User: A loop phenylalanine, with a lysine beside it, sits at the centre of this site on UPF0102 protein A2382_02070, from the Microgenomates group. The binder is an antibody Fv.

Target: MKKKNLTTGKLGEEIAEKFLKSKNYQIIDKNWGNKFGEIDLICRKNNIYVFVEVKTKVGDYFGTPENMFDQRKLFKVKKMANAYLTKHGLINTQSRIDVVAITLDRNRNTQNINHYEAVY

Starting design: VH: QVQLVESGGGVVQPGRSLRLSCAASGFTFSDYDMHWVRQAPGKGLEWVALITRSGDKKYYADSVKGRFTISRDNSKNTVYLQVNTLRAEDTALYYCARDANDEDSDEDFYFAYWGQGTLVTVSS VL: QSVLTQPPSVSAAPGQMVTISCSGSSSNIGYLAASWYQHLPGTAPKLLIYDNDERPSGIPDRFSGSKSGTSVTLGITGLQTGDEADYYCGTGDFILEQVVFGGGTKLTVL

In silico complex, binder last:
Amino acid sequence: MKKKNLTTGKLGEEIAEKFLKSKNYQIIDKNWGNKFGEIDLICRKNNIYVFVEVKTKVGDYFGTPENMFDQRKLFKVKKMANAYLTKHGLINTQSRIDVVAITLDRNRNTQNINHYEAVY
Amino acid sequence: QVQLVESGGGVVQPGRSLRLSCAASGFTFSDYDMHWVRQAPGKGLEWVALITRSGDKKYYADSVKGRFTISRDNSKNTVYLQVNTLRAEDTALYYCARDANDEDSDEDFYFAYWGQGTLVTVSS
Amino acid sequence: QSVLTQPPSVSAAPGQMVTISCSGSSSNIGYLAASWYQHLPGTAPKLLIYDNDERPSGIPDRFSGSKSGTSVTLGITGLQTGDEADYYCGTGDFILEQVVFGGGTKLTVL
């Protein structure tokens, strides 16, 4: 049976994964966590672990910087990132949190991808 | 018109089992994660278990892990709690509660809708 | 022992104000949104506050919530005798992978 179209968020995560691969990021894990907290993408590049929050918008909507860098969401990502590093014995490893913001047109094609490094 | 109606409680001896049911109506049941919460006499609220809307993930309080099993049948709009190896401390009023409907998996654990509860009494 | 810590009781006269605290940790209140419930024995709990400070429809604005660090606070102004109840905070905990409630606070209106 054919799968229905992905939600906007899931489509954005797939686009972000392909984008980061094209920029020589190694994808380590996706949707890591549980019902109580989740990291969209976990990557590695140049000995740095990169924890990625993916934001996806449709149409010509541009959220404010506050919507793109919601401090509560980034704080949650930081806490989940620390849990990941602790679980895998990586406490002393360099890490950062990035945002990948994806804009889709009305046909669900990628209009724009912005990658913001080290936002937390 | 959201309604949650629990059933299956009763008086039972220690070591026995019961199956609690919660019949849901007035909303699209398969869109919501569901919970069980209990209150023992003279005690506070204690969260017991959670099942995700698809049924693929289940979470339990430490006090019931290994003894209780949450399940759901989306075709019958019903969530279940199988309570095995009952102990005196499991005596409580058991509530079914509906989680918030959030399309993302994160953020809100709040319960606007509760059933009336079904009483389980574990007595020798 | 509750993961979230509440005072066991509070009291005040009709018309006055109380606050009820709920202390957690970085793995629960510091990370996830909290909610507050009013509970009278023999009835289902009633949601008062969600998302730390939001009121559902039908809850009067004399009930308020706030969050600071790893703690949340329920404020009740203009106390009425009908406000006598037990009050619980609740949230998720990402380390325990559980929902957790505070131990409850009995409010007495003298």

How do they meet?

Advisor: The antibody surrounds target Phe36 and Lys35 and reaches helical residues Lys76, Lys79 and Met80. None of these binders has been made or assayed, so structures and outcomes alike are predictions. Numbering is sequential along each chain, and residues without a heavy-chain or light-chain label are the target's.

User: What does light-chain F94L+Q98R do?

Advisor: Light-chain Phe94 rests against Phe36, Lys79 and Met80, while light-chain Gln98 only grazes Phe36. Predicted affinity is lower, and no reliable pose emerges. Losing the ring may cost packing, but this candidate does not separate the substitutions.

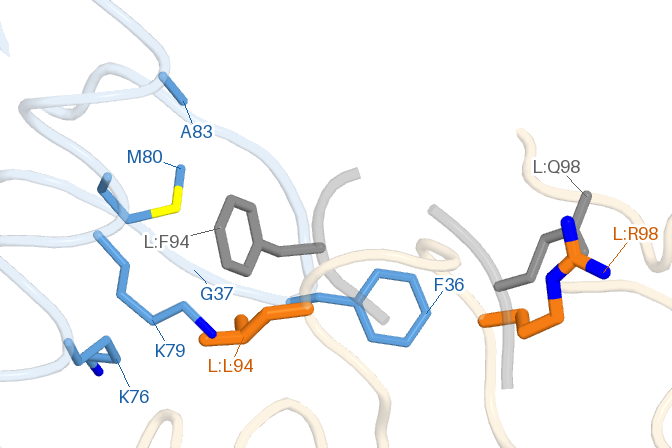
Light-chain F94L+Q98R near Phe36, Lys79 and Met80, with old side chains gray, new ones orange and target residues blue. In every panel, a dashed line is a polar contact in that particular model; a bond that most other predictions lack is treated as absent in the text.

User: And heavy-chain Y59K+D106E?

Advisor: Heavy-chain Tyr59 lies along Asn34, Lys35 and Phe36 and hydrogen-bonds to the Lys35 backbone; heavy-chain Asp106 has no stable contact. The predicted effect is strongly negative, with no dependable pose. One plausible cause is trading a ring for a positive charge beside Lys35.

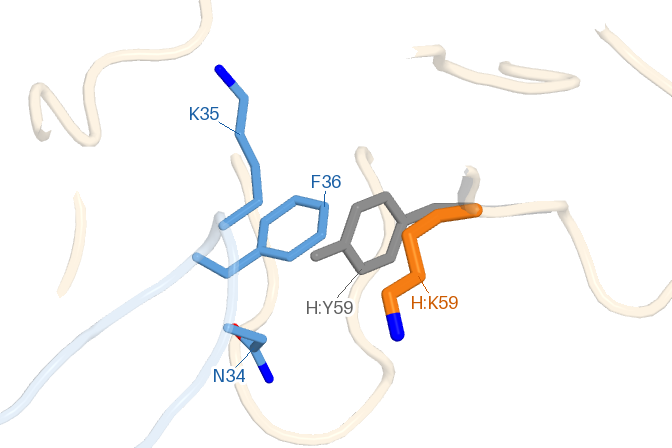
Heavy-chain Y59K, overlaid on the earlier pose, beside Asn34, Lys35 and Phe36.

User: What about heavy-chain F109Y?

Advisor: Heavy-chain Phe109 presses against Lys35 and Phe36. Tyrosine is predicted to be damaging. The pose is uncertain, but the added hydroxyl may lack room or a hydrogen-bond partner.

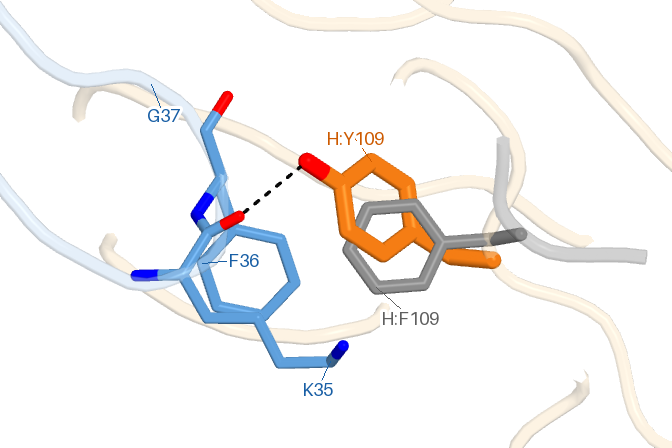
Heavy-chain F109Y with Lys35, Phe36 and Gly37.

User: How does light-chain L32Q+E97S fare?

Advisor: Light-chain Leu32 and Glu97 both touch Phe36, and the glutamate also contacts and hydrogen-bonds to Asn34. The pair is predicted to be tolerated, without gain, and is not kept. Glutamine only brushes Phe36, while serine retains the hydrogen bond. The pose shifts, adding light-chain contacts with Lys73 and Lys76 that may compensate.

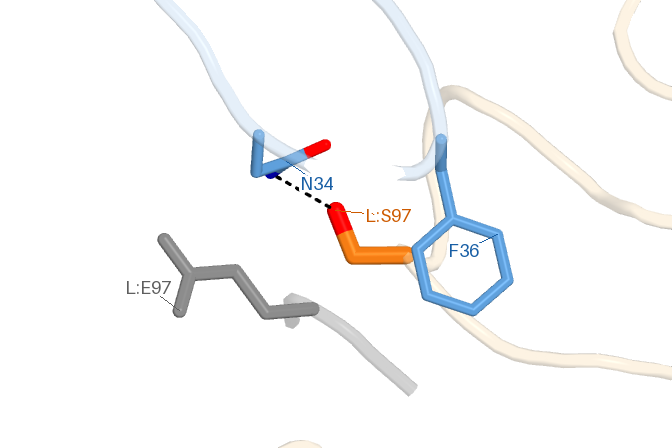
Light-chain E97S beside Asn34 and Phe36.

User: And heavy-chain Y59W + light-chain L32I?

Advisor: The tyrosine lines Asn34 through Phe36, and the leucine meets Phe36. By the model, this candidate is less likely to bind, and it cannot be placed reliably. Either a bulkier ring or altered branching might fit the loop poorly.

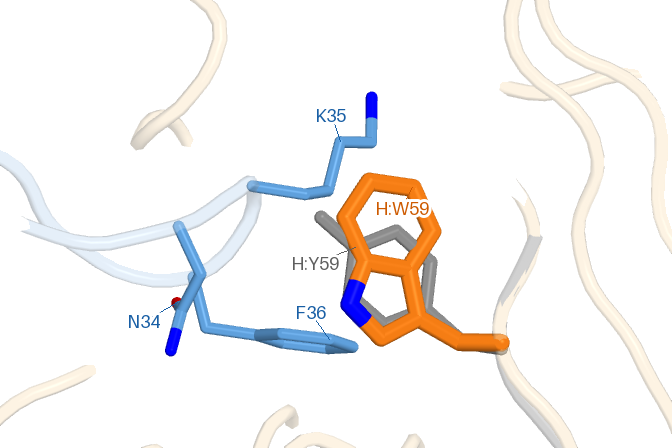
Heavy-chain Y59W, overlaid on the earlier pose, with Asn34, Lys35 and Phe36.

User: What happens with heavy-chain D99E?

Advisor: Heavy-chain Asp99 forms a salt bridge with Lys35. Predicted affinity is about the same, so the starting design stays. Glutamate keeps the bridge, probably because the flexible lysine accommodates a longer partner.

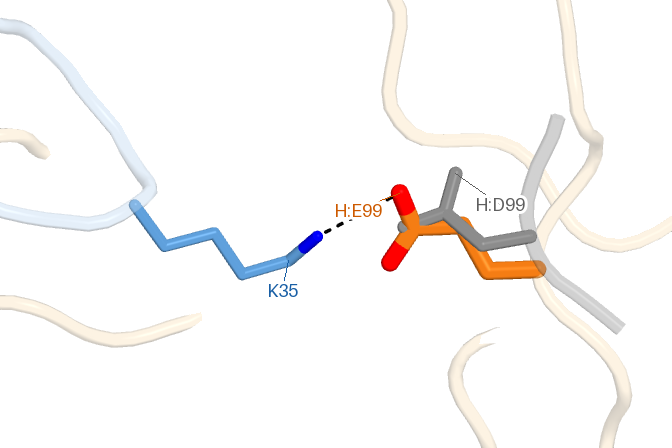
Heavy-chain D99E beside Lys35.

User: And light-chain F94V?

Advisor: The original ring spans Phe36, Lys79 and Met80. Valine is inferior by the score and yields no trustworthy pose. Although hydrophobic, it is probably too short to bridge loop and helix.

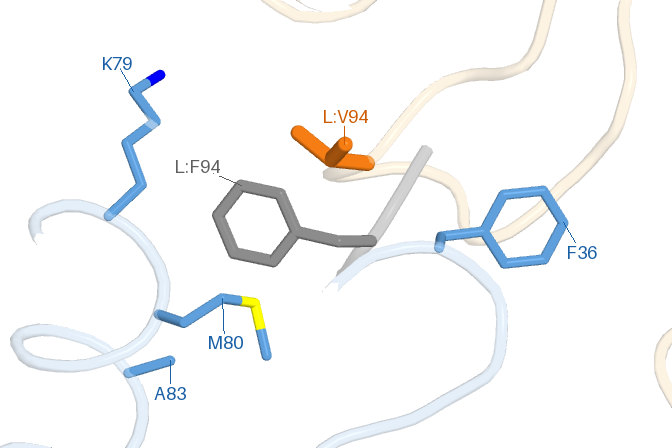
Light-chain F94V with Phe36, Lys79, Met80 and Ala83.

User: What about heavy-chain Y59H+D99N?

Advisor: Both original residues hold Lys35, the tyrosine by its backbone and the aspartate by its charge. Predicted affinity is much lower, with the pose unresolved. Neutral asparagine cannot form a salt bridge and histidine has less reach than tyrosine; either or both could be responsible.

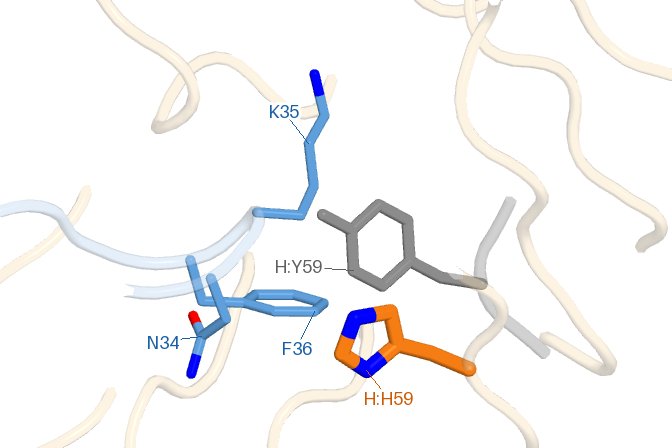
Heavy-chain Y59H near Asn34, Lys35 and Phe36.

User: And light-chain F94K?

Advisor: This replaces the ring lying against Phe36, Lys79 and Met80. It is predicted to be severely damaging, and no convincing pose results. A positive charge probably suits neither the hydrophobic patch nor nearby Lys79, which could explain why lysine fares worse than valine.

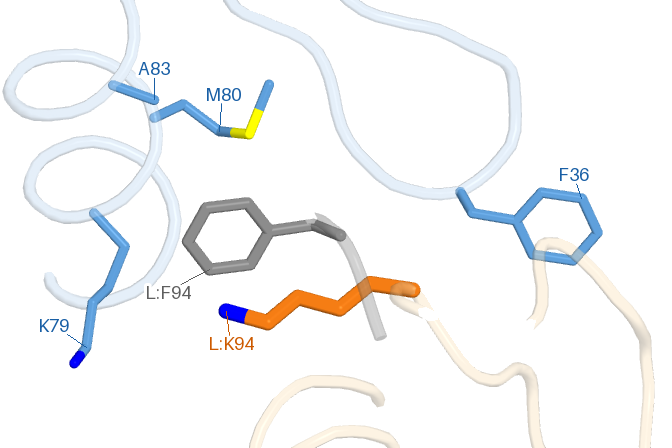
Light-chain F94K among Phe36, Lys79, Met80 and Ala83.

User: How does heavy-chain D99E + light-chain Y31F fare?

Advisor: The aspartate pairs with Lys35, and the tyrosine leans on Lys76 and Lys79. The predicted effect is positive, making this the best design so far. Glutamate keeps the bridge, and phenylalanine adds Gly37 and Met80 to the old contacts.

Elsewhere, the backbones of heavy-chain Asp106 and light-chain Phe94 gain hydrogen bonds to Lys76 and Asn34, respectively. Some contacts disappear, including the salt bridge from heavy-chain Glu107 to Lys76. Since heavy-chain D99E alone is neutral, removing the hydroxyl likely helps, perhaps by letting the ring settle against Met80, though the substitutions may cooperate.

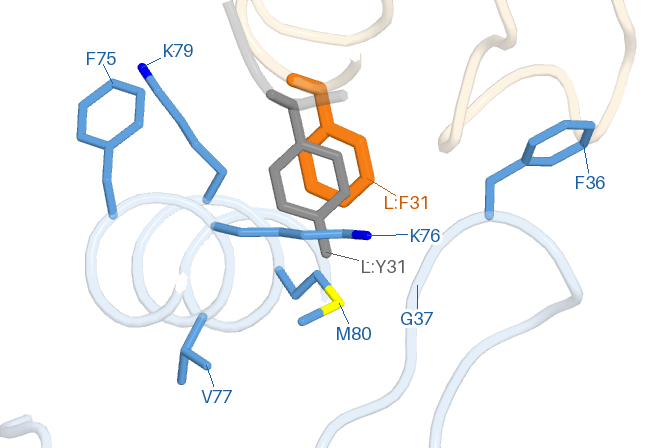
Light-chain Y31F with Gly37, Lys76, Lys79 and Met80.

User: What does light-chain I95W do on that background?

Advisor: Light-chain Ile95 scarcely reaches Ala83. Predicted affinity is higher with tryptophan, which is carried forward. It lies against Ala83 and Lys87, while light-chain Phe31 loses Gly37. The broad indole probably covers helix surface beyond isoleucine's reach.

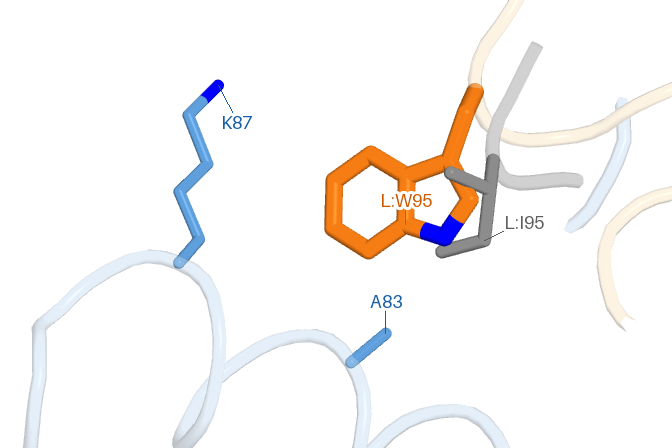
Light-chain I95W beside Ala83 and Lys87.

User: And light-chain Q98R?

Advisor: Light-chain Gln98 skims Phe36. The predicted effect is neutral, and the substitution is not kept. Arginine is equally peripheral, which suggests that leucine causes the loss in light-chain F94L+Q98R, although the background differs.

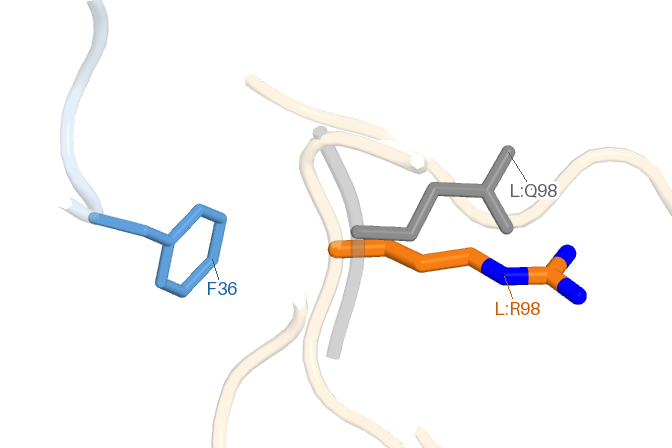
Light-chain Q98R near Phe36.

User: What about heavy-chain D106I+D108P?

Advisor: In the best design so far, heavy-chain Asp106 touches Lys73, and heavy-chain Asp108 makes no lasting contact. This candidate is superior by the score, so both substitutions stay. Isoleucine lies against Arg72, Lys73 and Lys76, plausibly along their hydrocarbon stems. Proline has no steady partner but may stiffen the binder's loop.

Heavy-chain Glu107 now forms salt bridges with Lys76 and Lys79, and heavy-chain Phe109 regains Lys35, though losses include a hydrogen bond from the light-chain Gly30 backbone to Lys79. Neither substitution can be credited alone.

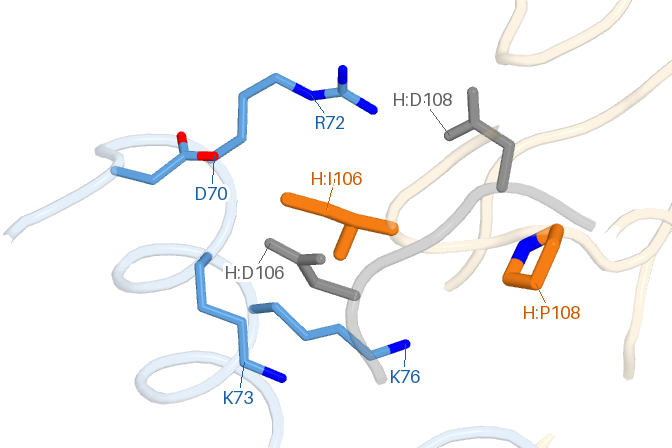
Heavy-chain D106I+D108P with Arg72, Lys73 and Lys76.

User: And light-chain F31G+E97D?

Advisor: Light-chain Phe31 covers Lys79, Met80 and Ala83, its backbone hydrogen-bonding to Lys79; light-chain Glu97 touches Asn34. This candidate is far less likely to bind, by the model. Aspartate gains a hydrogen bond to Asn34, but glycine hardly meets Lys79, and heavy-chain Ile106 loses its helix contacts. The missing ring seems the likelier cause, though it is not isolated.

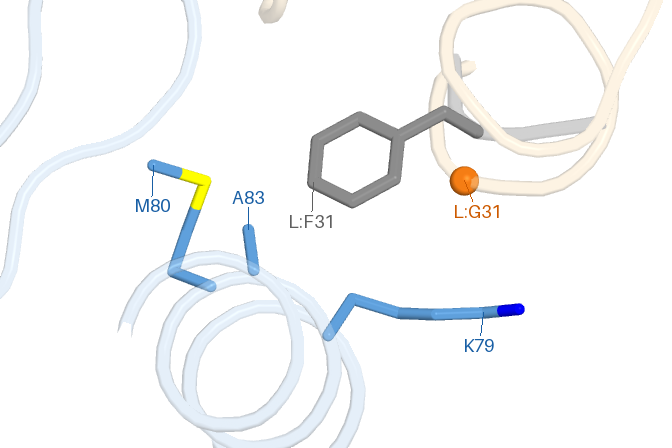
Light-chain F31G near Lys79, Met80 and Ala83.

User: How does heavy-chain F109V + light-chain D93Y fare?

Advisor: The phenylalanine contacts Lys35 and Phe36, while the aspartate just brushes Phe36. Predicted affinity is far lower. Valine keeps Phe36 but loses Lys35, and tyrosine remains marginal. Despite some new contacts elsewhere, heavy-chain Glu107 loses its bridge to Lys76 and light-chain Phe31 leaves Met80. Smaller valine may underfill the interface, but the tyrosine could contribute.

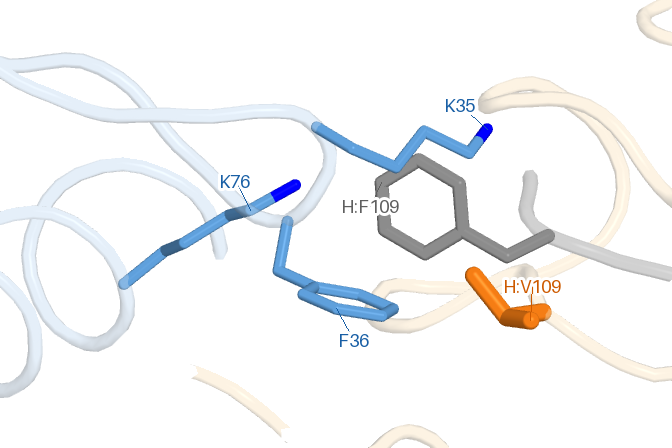
Heavy-chain F109V with Lys35, Phe36 and Lys76.

User: Which design is best overall?

Advisor: The one combining heavy-chain D99E+D106I+D108P with light-chain Y31F+I95W. Its predicted affinity is much higher than the starting design's, and its interface is modelled with confidence.

Final design: VH: QVQLVESGGGVVQPGRSLRLSCAASGFTFSDYDMHWVRQAPGKGLEWVALITRSGDKKYYADSVKGRFTISRDNSKNTVYLQVNTLRAEDTALYYCAREANDEDSIEPFYFAYWGQGTLVTVSS VL: QSVLTQPPSVSAAPGQMVTISCSGSSSNIGFLAASWYQHLPGTAPKLLIYDNDERPSGIPDRFSGSKSGTSVTLGITGLQTGDEADYYCGTGDFWLEQVVFGGGTKLTVL

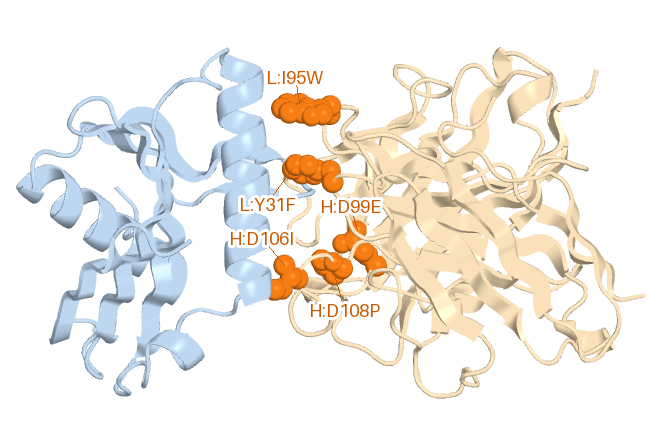
The whole final complex, with the target pale blue, the binder pale orange and side chains that differ from the start as orange spheres.

User: What does this target want from a binder?

Advisor: The predictions favor enclosing Lys35 with acids at heavy-chain 33 and 99, where the latter can be aspartate or glutamate, plus tyrosine at heavy-chain 59 for its backbone. Around Phe36, they favor phenylalanine at heavy-chain 109 and light-chain 94.

Along the helical surface, they favor hydrophobic cover from light-chain Phe31 and Trp95 and from heavy-chain Ile106 together with heavy-chain Pro108, while heavy-chain Glu107 pairs with Lys76 and Lys79.

They disfavor shrinking the interface rings, adding a hydroxyl at heavy-chain 109, or putting lysine in place of a ring beside this lysine-rich site. Every candidate that replaces heavy-chain Tyr59 also has lower predicted affinity, although each carries a second substitution.